# Designing a small binder for a Corynebacterium dUTP diphosphatase

How does a small protein grip a surface that is partly oily and partly charged? Nonpolar groups gain from being covered, but charges and backbone groups give up water when buried and need partners in return. Our site, on the dUTP diphosphatase of an unclassified Corynebacterium, poses both problems across a patch of strands and loops.

The target sequence, possibly one domain of the enzyme: MRITITLDPGALPPRQATPGAAAHDLHALTDATILPGRVAKIHTGVHLGLPDHHHAYILSRSGLASGGVWVANAPGLIDPDYRGEICVLLYNSTNYKYQIAAGDRVAQLQLPRCLHPEFAVVDELDETVRGSRGFGSTGTGQAVTVR

The starting binder, 72 residues long: MDERIEYIEYFPPDPSLAIVLKSGRALLVAAEKKDGEEYLQVYKEKEGAFSAVKKVKTLEELDKVLNKQMNQ

A model of the two together, with the target as the first chain:
Amino acid sequence: MRITITLDPGALPPRQATPGAAAHDLHALTDATILPGRVAKIHTGVHLGLPDHHHAYILSRSGLASGGVWVANAPGLIDPDYRGEICVLLYNSTNYKYQIAAGDRVAQLQLPRCLHPEFAVVDELDETVRGSRGFGSTGTGQAVTVR
Amino acid sequence: MDERIEYIEYFPPDPSLAIVLKSGRALLVAAEKKDGEEYLQVYKEKEGAFSAVKKVKTLEELDKVLNKQMNQ
Repeated sequence: MRITITLDPGALPPRQATPGAAAHDLHALTDATILPGRVAKIHTGVHLGLPDHHHAYILSRSGLASGGVWVANAPGLIDPDYRGEICVLLYNSTNYKYQIAAGDRVAQLQLPRCLHPEFAVVDELDETVRGSRGFGSTGTGQAVTVR
Repeated sequence: MDERIEYIEYFPPDPSLAIVLKSGRALLVAAEKKDGEEYLQVYKEKEGAFSAVKKVKTLEELDKVLNKQMNQ
């Protein structure tokens, strides 16, 4: 699938860090500093031409998140008809100012296939191997309850 | 307190001063050193981000920056 983009002067296009990566890095357009405990709007200069029924998510990069800086509204949803600049809201949870240089990778962009279901309310769900198990339910050798 | 200033907030671990003006604009002032030169770096706030706008070495230079920001 082909996604059209436009770039403001000085912007870098979204880029996969490795071949086959699920997401593309977004880069800061300009230098910016985020004070401790504050959220800042970081410009990327990227505009997306999403087709109908396709959306994008703005996600934290794990390296930044482990250092206390993450996308405040992750996953930040970009609707198919949005043509404005992709901006990243970064939260600095640390006690130190966080400095961003132009070209720094500040978030990542994911383009999942979106579905537009009709929901049917039922009295009972079908049974599955997972059932009602969640959160770390595998890899322990425990029996899986089917419901 | 200076008649232009609403308040000042000090950030001790990364020593810097946020100066909030009565106009509603905010500046950050931090002591920095680059290429052996020591100066006060002034940053201007926009949308929660601070960007470097001026290096100053004297209070007179800082005063001029404050006046400029009051009039914008």

All structures and verdicts on binding here are computed, and none has been tested by experiment.

At the outset, binder F11, L28 and F50 gather around target L35, while the backbones of binder F50 and E47 hydrogen-bond to those of target T33 and K41. Binder E9, E32 and E47 form salt bridges with target R38, K97 and K41, respectively, and binder P13 and D14 lie against target Y96. Every mutation is in the binder, and each mutant is compared with the working design, the best one so far.

## F50Y

What does a hydroxyl on this ring do? With F50Y the modelled interaction gets stronger, and the mutant becomes the working design.

Like phenylalanine, the tyrosine in the binder's fifth strand rests on target T33 and L35 and keeps the backbone hydrogen bond to T33. The hydroxyl finds no steady target partner, so the contacts leave the gain unexplained.

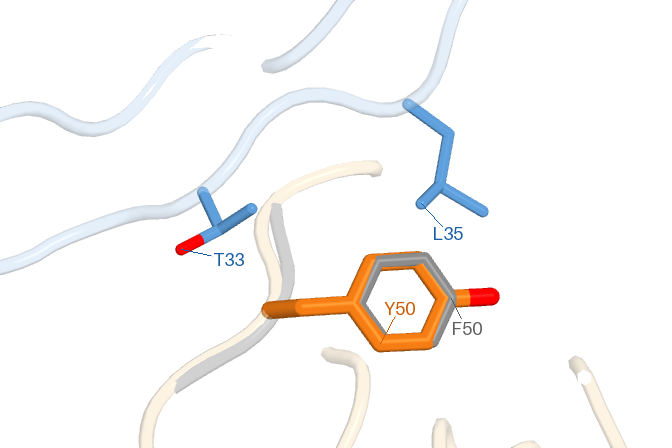
F50Y beside target T33 and L35, with the old side chain gray, the new one orange and the target's residues blue. These views use one predicted model apiece and draw its polar contacts as dashes; the text counts only contacts that most of the models share.

## E9I and P13D

What if one acid leaves the first strand and another enters the following loop? E9I with P13D leaves the modelled interaction about the same, so the working design stays.

Binder position 9 gives up its salt bridge to target R38, and positions 13 and 14 leave target Y96. Binder D14 trades its hydrogen bond to the backbone of target K97 for a salt bridge with that lysine, which binder S16 and L28 now also engage. Gains and losses may simply cancel.

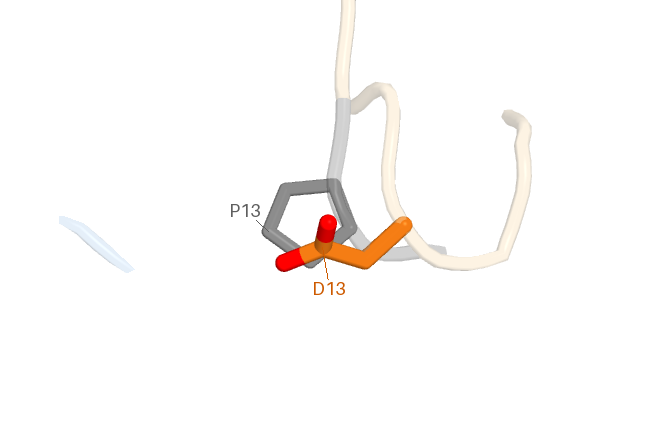
P13D, with the old binder overlaid on the new pose and no target residue near enough to draw.

## Y7K and S51H

How do Y7K and S51H fare together? They strengthen the modelled interaction, and both are carried forward.

Binder position 7 has no lasting target contact in either form. In the fifth strand, histidine keeps serine's hydrogen bond to the backbone of target D31 and also leans on target A32. Binder D14 gains a salt bridge to target K97, and binder Y43 settles against target T33. The larger histidine plausibly covers more surface, though neither mutation is tried alone.

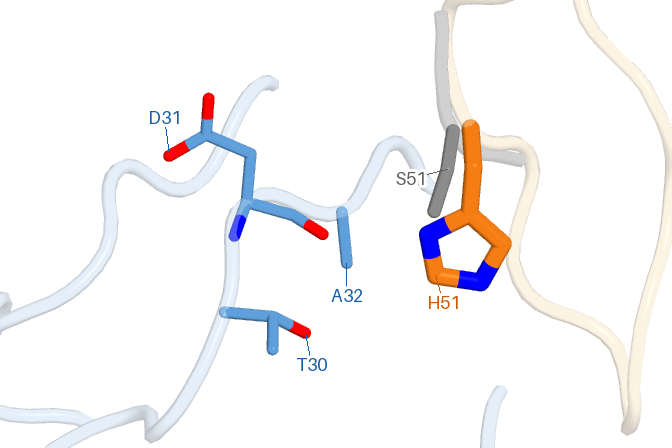
S51H with target T30, D31 and A32.

## Y43F and A49S

Suppose one side chain sheds a hydroxyl and another acquires one? Under Y43F and A49S, the modelled interaction gets much weaker, and we keep neither.

Binder Y43, in the fourth strand, lies on target T33 and hydrogen-bonds to target Q99. Phenylalanine cannot make that bond and only grazes T33. Serine at binder position 49, like alanine, just brushes target A32, T33, A40 and K41. The missing bond is the visible suspect, but an unpaired serine hydroxyl could also cost something.

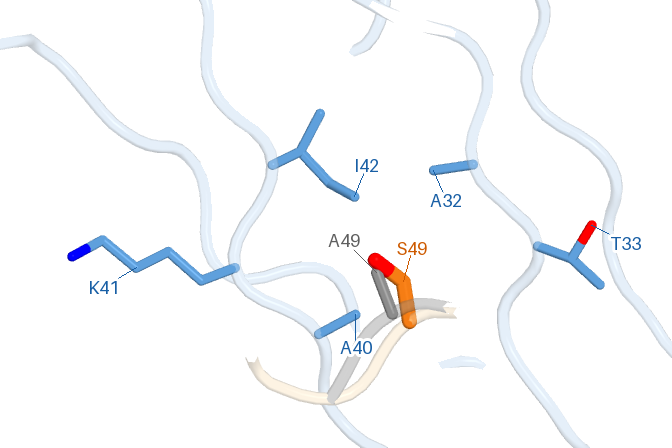
A49S among target A32, T33, A40, K41 and I42.

## P13E and S16D

What comes of adding acids at binder positions 13 and 16? P13E with S16D makes the modelled interaction much stronger, giving a new working design.

In the loop, proline only rests on target Y96, whereas glutamate lies along target N95 and Y96 and hydrogen-bonds to Y96. In the second strand, serine scarcely reaches target K97, but aspartate sits against it and forms a salt bridge. A carboxylate is a natural partner for lysine, yet either mutation or both could account for the gain.

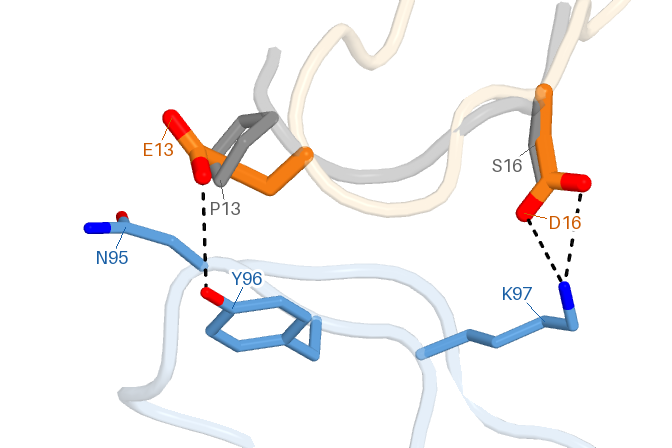
P13E and S16D with target N95, Y96 and K97.

## E13K, L62A and N71S

What happens when the charge at position 13 is reversed alongside two helix mutations? The modelled interaction grows stronger with E13K, L62A and N71S, and all three join the working design.

The binder's lysine loses glutamate's hydrogen bond but still lies along target N95 and Y96, suggesting that reach matters more here than the sign of the charge. Helix positions 62 and 71 make no steady target contact before or after. Meanwhile, binder E32 gains a salt bridge to target K97 and a hydrogen bond to target Q99. We cannot say which mutation is responsible.

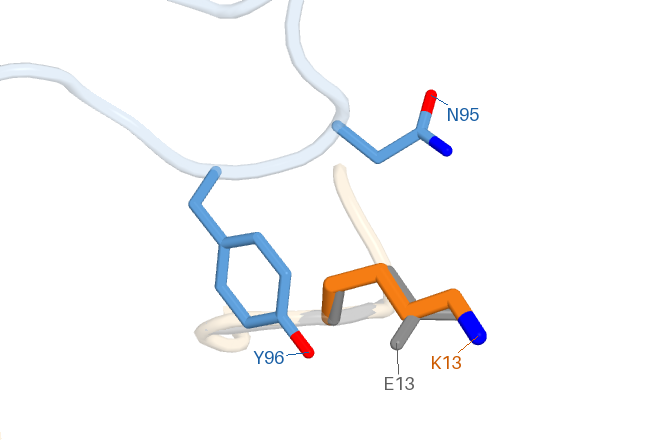
E13K next to target N95 and Y96.

## F11I

How does a branched hydrocarbon compare with a ring in the first strand? F11I greatly weakens the modelled interaction and is set aside.

Binder F11 covers target L35 and P36, while isoleucine reaches only P36. Farther off, binder D14 and E32 lose their salt bridges to target K97, and binder D16 no longer presses on it. The broad ring appears both to cover a nonpolar patch and to position the neighbouring charges.

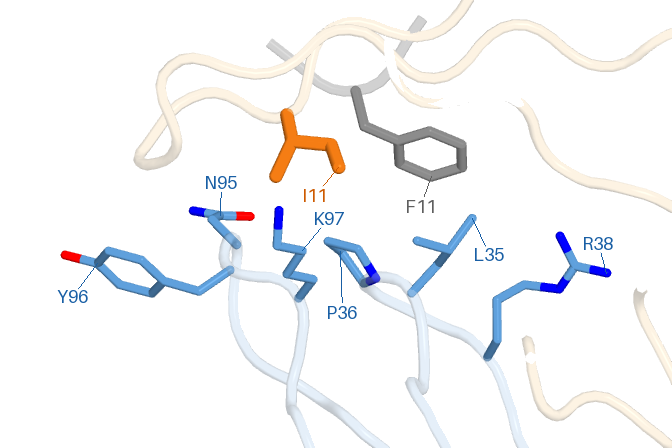
F11I with target L35, P36, R38, N95, Y96 and K97.

## Y50E

What does an acid do at position 50? Y50E leaves the modelled interaction far weaker, so tyrosine stays.

No reliable bound arrangement emerges, which means there are no new contacts to read. Binder Y50 covers target T33 and L35, and a smaller, charged side chain is probably a poor match for their methyl groups.

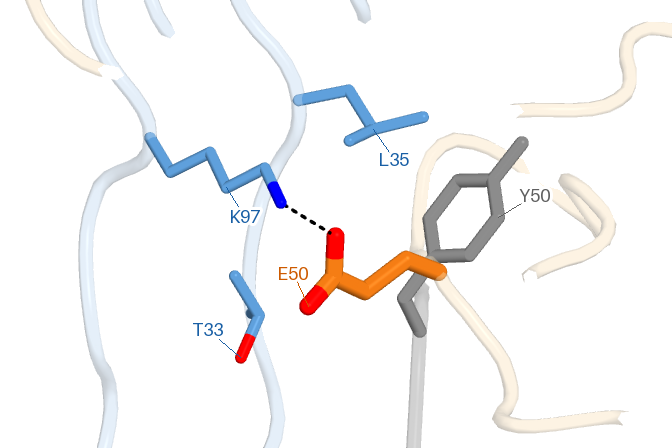
Y50E with target T33, L35 and K97.

## K13L, G48A and H51E

Where do K13L, G48A and H51E take us? To a much weaker modelled interaction, and the working design is unchanged.

The binder cannot be placed with confidence. In the working design, its K13 lies on target N95 and Y96, its G48 skims target T33, V39 and A40, and its H51 engages target D31 and A32. Glutamate might be repelled by D31, or alanine might strain a loop suited to glycine, but the causes cannot be separated.

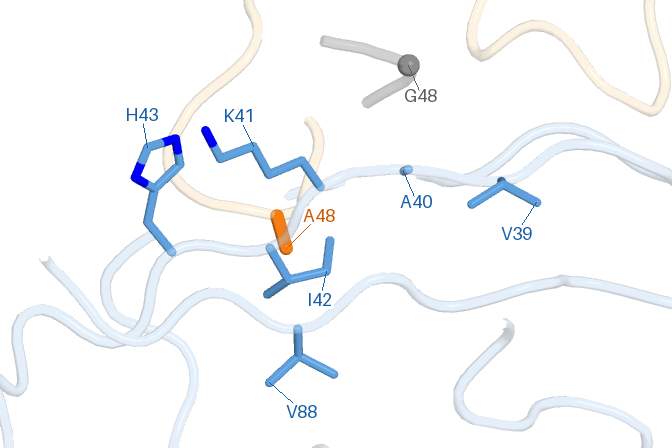
G48A, with the mutant overlaid on the earlier design's pose, beside target V39, A40, K41, I42, H43 and V88.

## D16E

What is the effect of lengthening this acid by one carbon? With D16E the modelled interaction weakens sharply, and aspartate is retained.

The binder's glutamate touches target L35 and K97 but lacks aspartate's salt bridge to K97. The charge is identical, so the likely problem is geometry: the longer chain carries its carboxylate out of position.

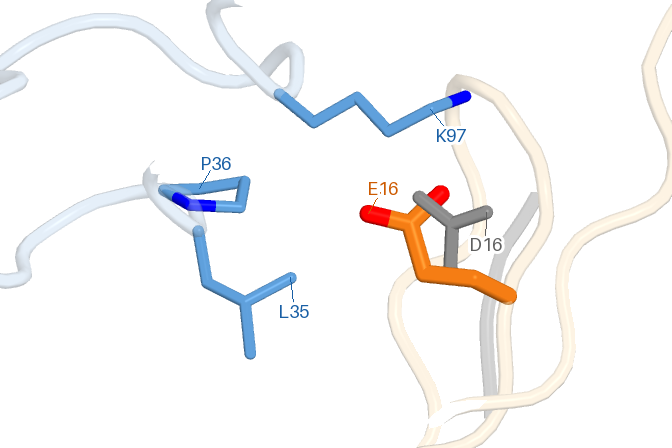
D16E with target L35, P36 and K97.

## F11E and Y50Q

What if two aromatic residues become polar? The modelled interaction is far weaker for F11E with Y50Q, and neither is kept.

The mutant has no dependable docking position. Both binder rings normally cover target L35, with F11 extending to target P36 and Y50 to target T33. Polar replacements presumably leave this patch without a suitable partner.

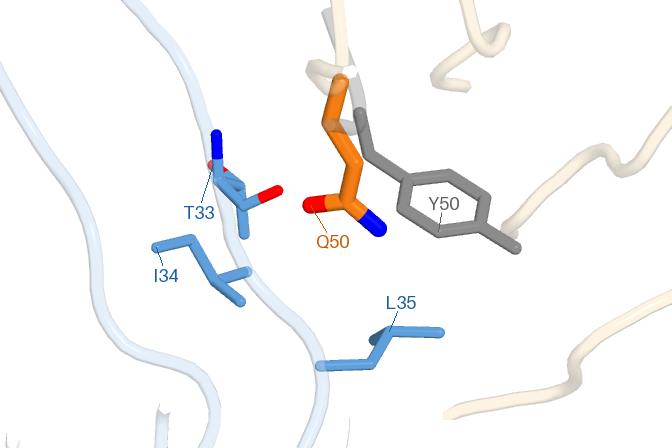
Y50Q, with the mutant superimposed on the earlier design's pose, near target T33, I34 and L35.

## D16T and E47S

How do small alcohols compare with two of the binder's acids? D16T and E47S make the modelled interaction much weaker, so both acids remain.

Threonine hydrogen-bonds to target K97 in place of the salt bridge, and binder D14 loses its bridge to K97 too. In the loop, serine preserves the backbone bond and close contact with target K41, but loses the salt bridge to K41 and the hydrogen bond to target H43. Neutral hydroxyls seem poor substitutes for charge, although each mutation's share is unknown.

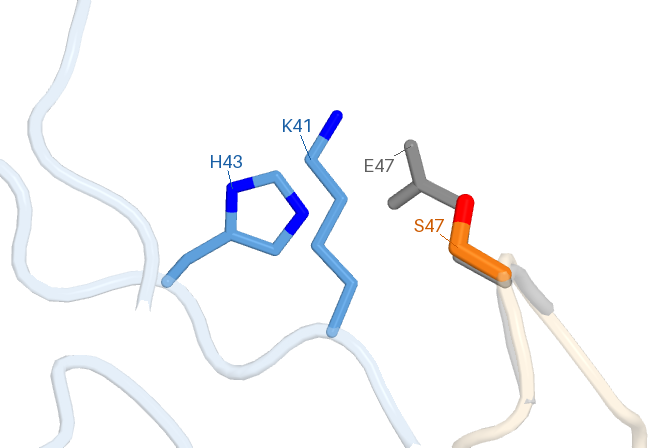
E47S facing target K41 and H43.

## Y50F

What does returning to phenylalanine do in the present design? Y50F weakens the modelled interaction considerably, and tyrosine is kept.

The binder's ring still lies on target T33 and L35, and the backbone bond to T33 persists. This agrees with F50Y: the predictions prefer the hydroxyl in both settings, for a reason the contacts do not reveal.

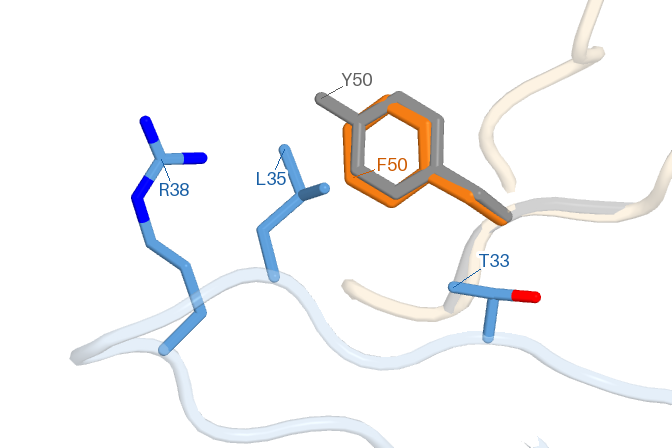
Y50F with target T33, L35 and R38.

## F11Y, E32Q and Y50A

What follows from combining F11Y, E32Q and Y50A? The modelled interaction gets far weaker, and all three are dropped.

No trustworthy complex is predicted. Alanine removes the binder's ring from target T33 and L35, and glutamine removes a charge that pairs with target K97. With those changes present, we learn little about tyrosine at binder position 11.

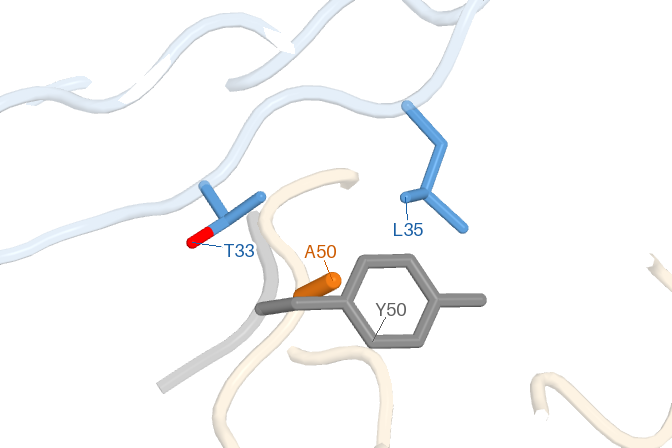
Y50A beside target T33 and L35.

## A30Q

What happens when a small residue in the third strand grows? A30Q yields a much weaker modelled interaction, so alanine stays.

Either side chain only grazes target K97. Nearby, however, binder E32 loses its salt bridge to K97 and its hydrogen bond to target Q99, and binder Y43 loses its bond to Q99. Glutamine probably crowds these neighbours, which would explain how a residue with so little contact can matter.

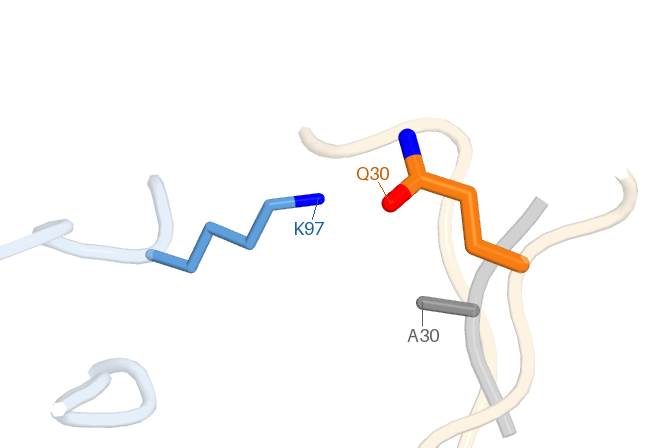
A30Q near target K97.

## K13M, D14I and Y50L

How does the binder respond to three aliphatic replacements? With K13M, D14I and Y50L, the modelled interaction falls far below that of the working design, which stands.

The mutant's placement is uncertain. Binder D14 normally bonds to both the backbone and the charged tip of target K97, and isoleucine's side chain can do neither. Losing the ring at binder position 50 or the lysine at 13 may also contribute.

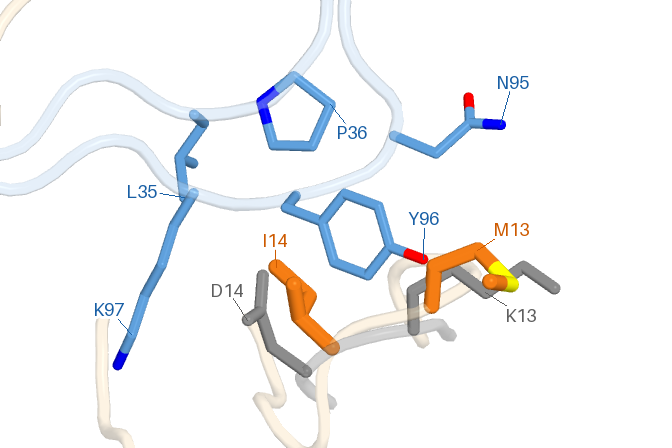
D14I and K13M with target L35, P36, N95, Y96 and K97.

## F11L and Y43E

What do F11L and Y43E do as a pair? They weaken the modelled interaction greatly and are not adopted.

The prediction settles on no convincing pose. Leucine may cover target L35 and P36 less fully than binder F11, as isoleucine does, and glutamate may not reproduce the bond from binder Y43 to target Q99.

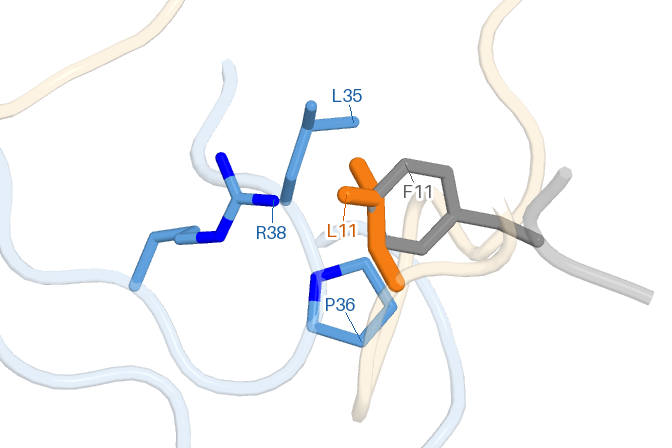
F11L, with the mutant laid over the earlier design's pose, beside target L35, P36 and R38.

## D14S and A49L

Suppose position 14 shrinks while position 49 grows? D14S with A49L gives a far weaker modelled interaction, and the working design carries on.

Here too the binding position is unresolved. Serine lacks the charge with which binder D14 holds target K97. Binder A49 lightly touches target A32, T33, A40, K41 and I42, so leucine may be too bulky for that enclosed spot.

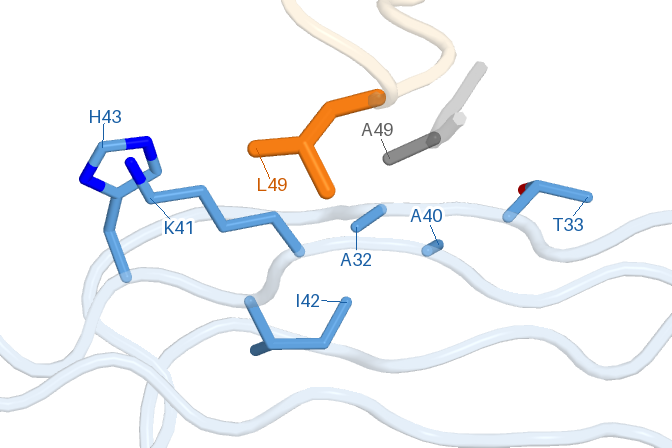
A49L, with the mutant placed on the earlier design's pose, among target A32, T33, A40, K41, I42 and H43.

## E9D, A18M and Y50Q

What is the result of E9D, A18M and Y50Q? The modelled interaction again gets much weaker, and none is retained.

No credible bound structure results. A shorter acid at binder position 9 might miss target R38, and methionine might crowd target L35, which binder A18 just brushes. Still, every mutant without a ring at binder position 50 fares similarly, so Y50Q may be enough.

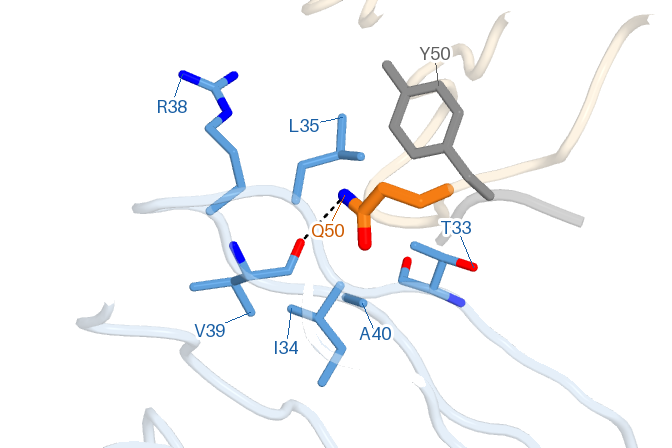
Y50Q with target T33, I34, L35, R38, V39 and A40.

## The resulting design

The best design is the one reached with E13K, L62A and N71S. Relative to the start it carries Y7K, P13K, S16D, F50Y, S51H, L62A and N71S. Its modelled interaction is much stronger, and its interface is predicted with confidence.

Its sequence: MDERIEKIEYFPKDPDLAIVLKSGRALLVAAEKKDGEEYLQVYKEKEGAYHAVKKVKTLEEADKVLNKQMSQ

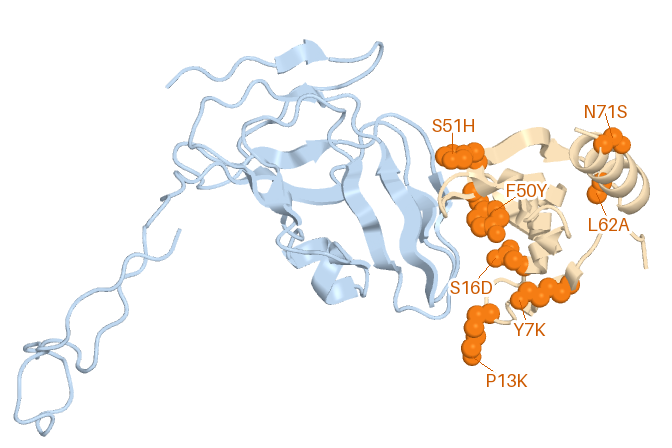
The whole final complex, with the target pale blue, the binder pale orange and the side chains that differ from the start as orange spheres.

## What does this target want?

The predictions favor aromatic cover for the patch around target L35: phenylalanine at binder position 11 and tyrosine at 50, with binder L28 alongside. Backbone hydrogen bonds from binder positions 47 and 50 align the two chains.

Around that patch, they favor well-placed acids. Binder D14, D16 and E32 surround target K97, with aspartate preferred to glutamate at 16, and binder E47 pairs with target K41. The bridge from binder E9 to target R38 may be more negotiable. Binder Y43 bonding to target Q99, H51 against target D31 and A32, and a long polar residue at 13 along target N95 and Y96 complete the interface, though these are only ever changed in combinations.

They advise against giving up either central ring, neutralizing the acids that face the target's lysines, or adding bulk at binder position 30 and probably 49.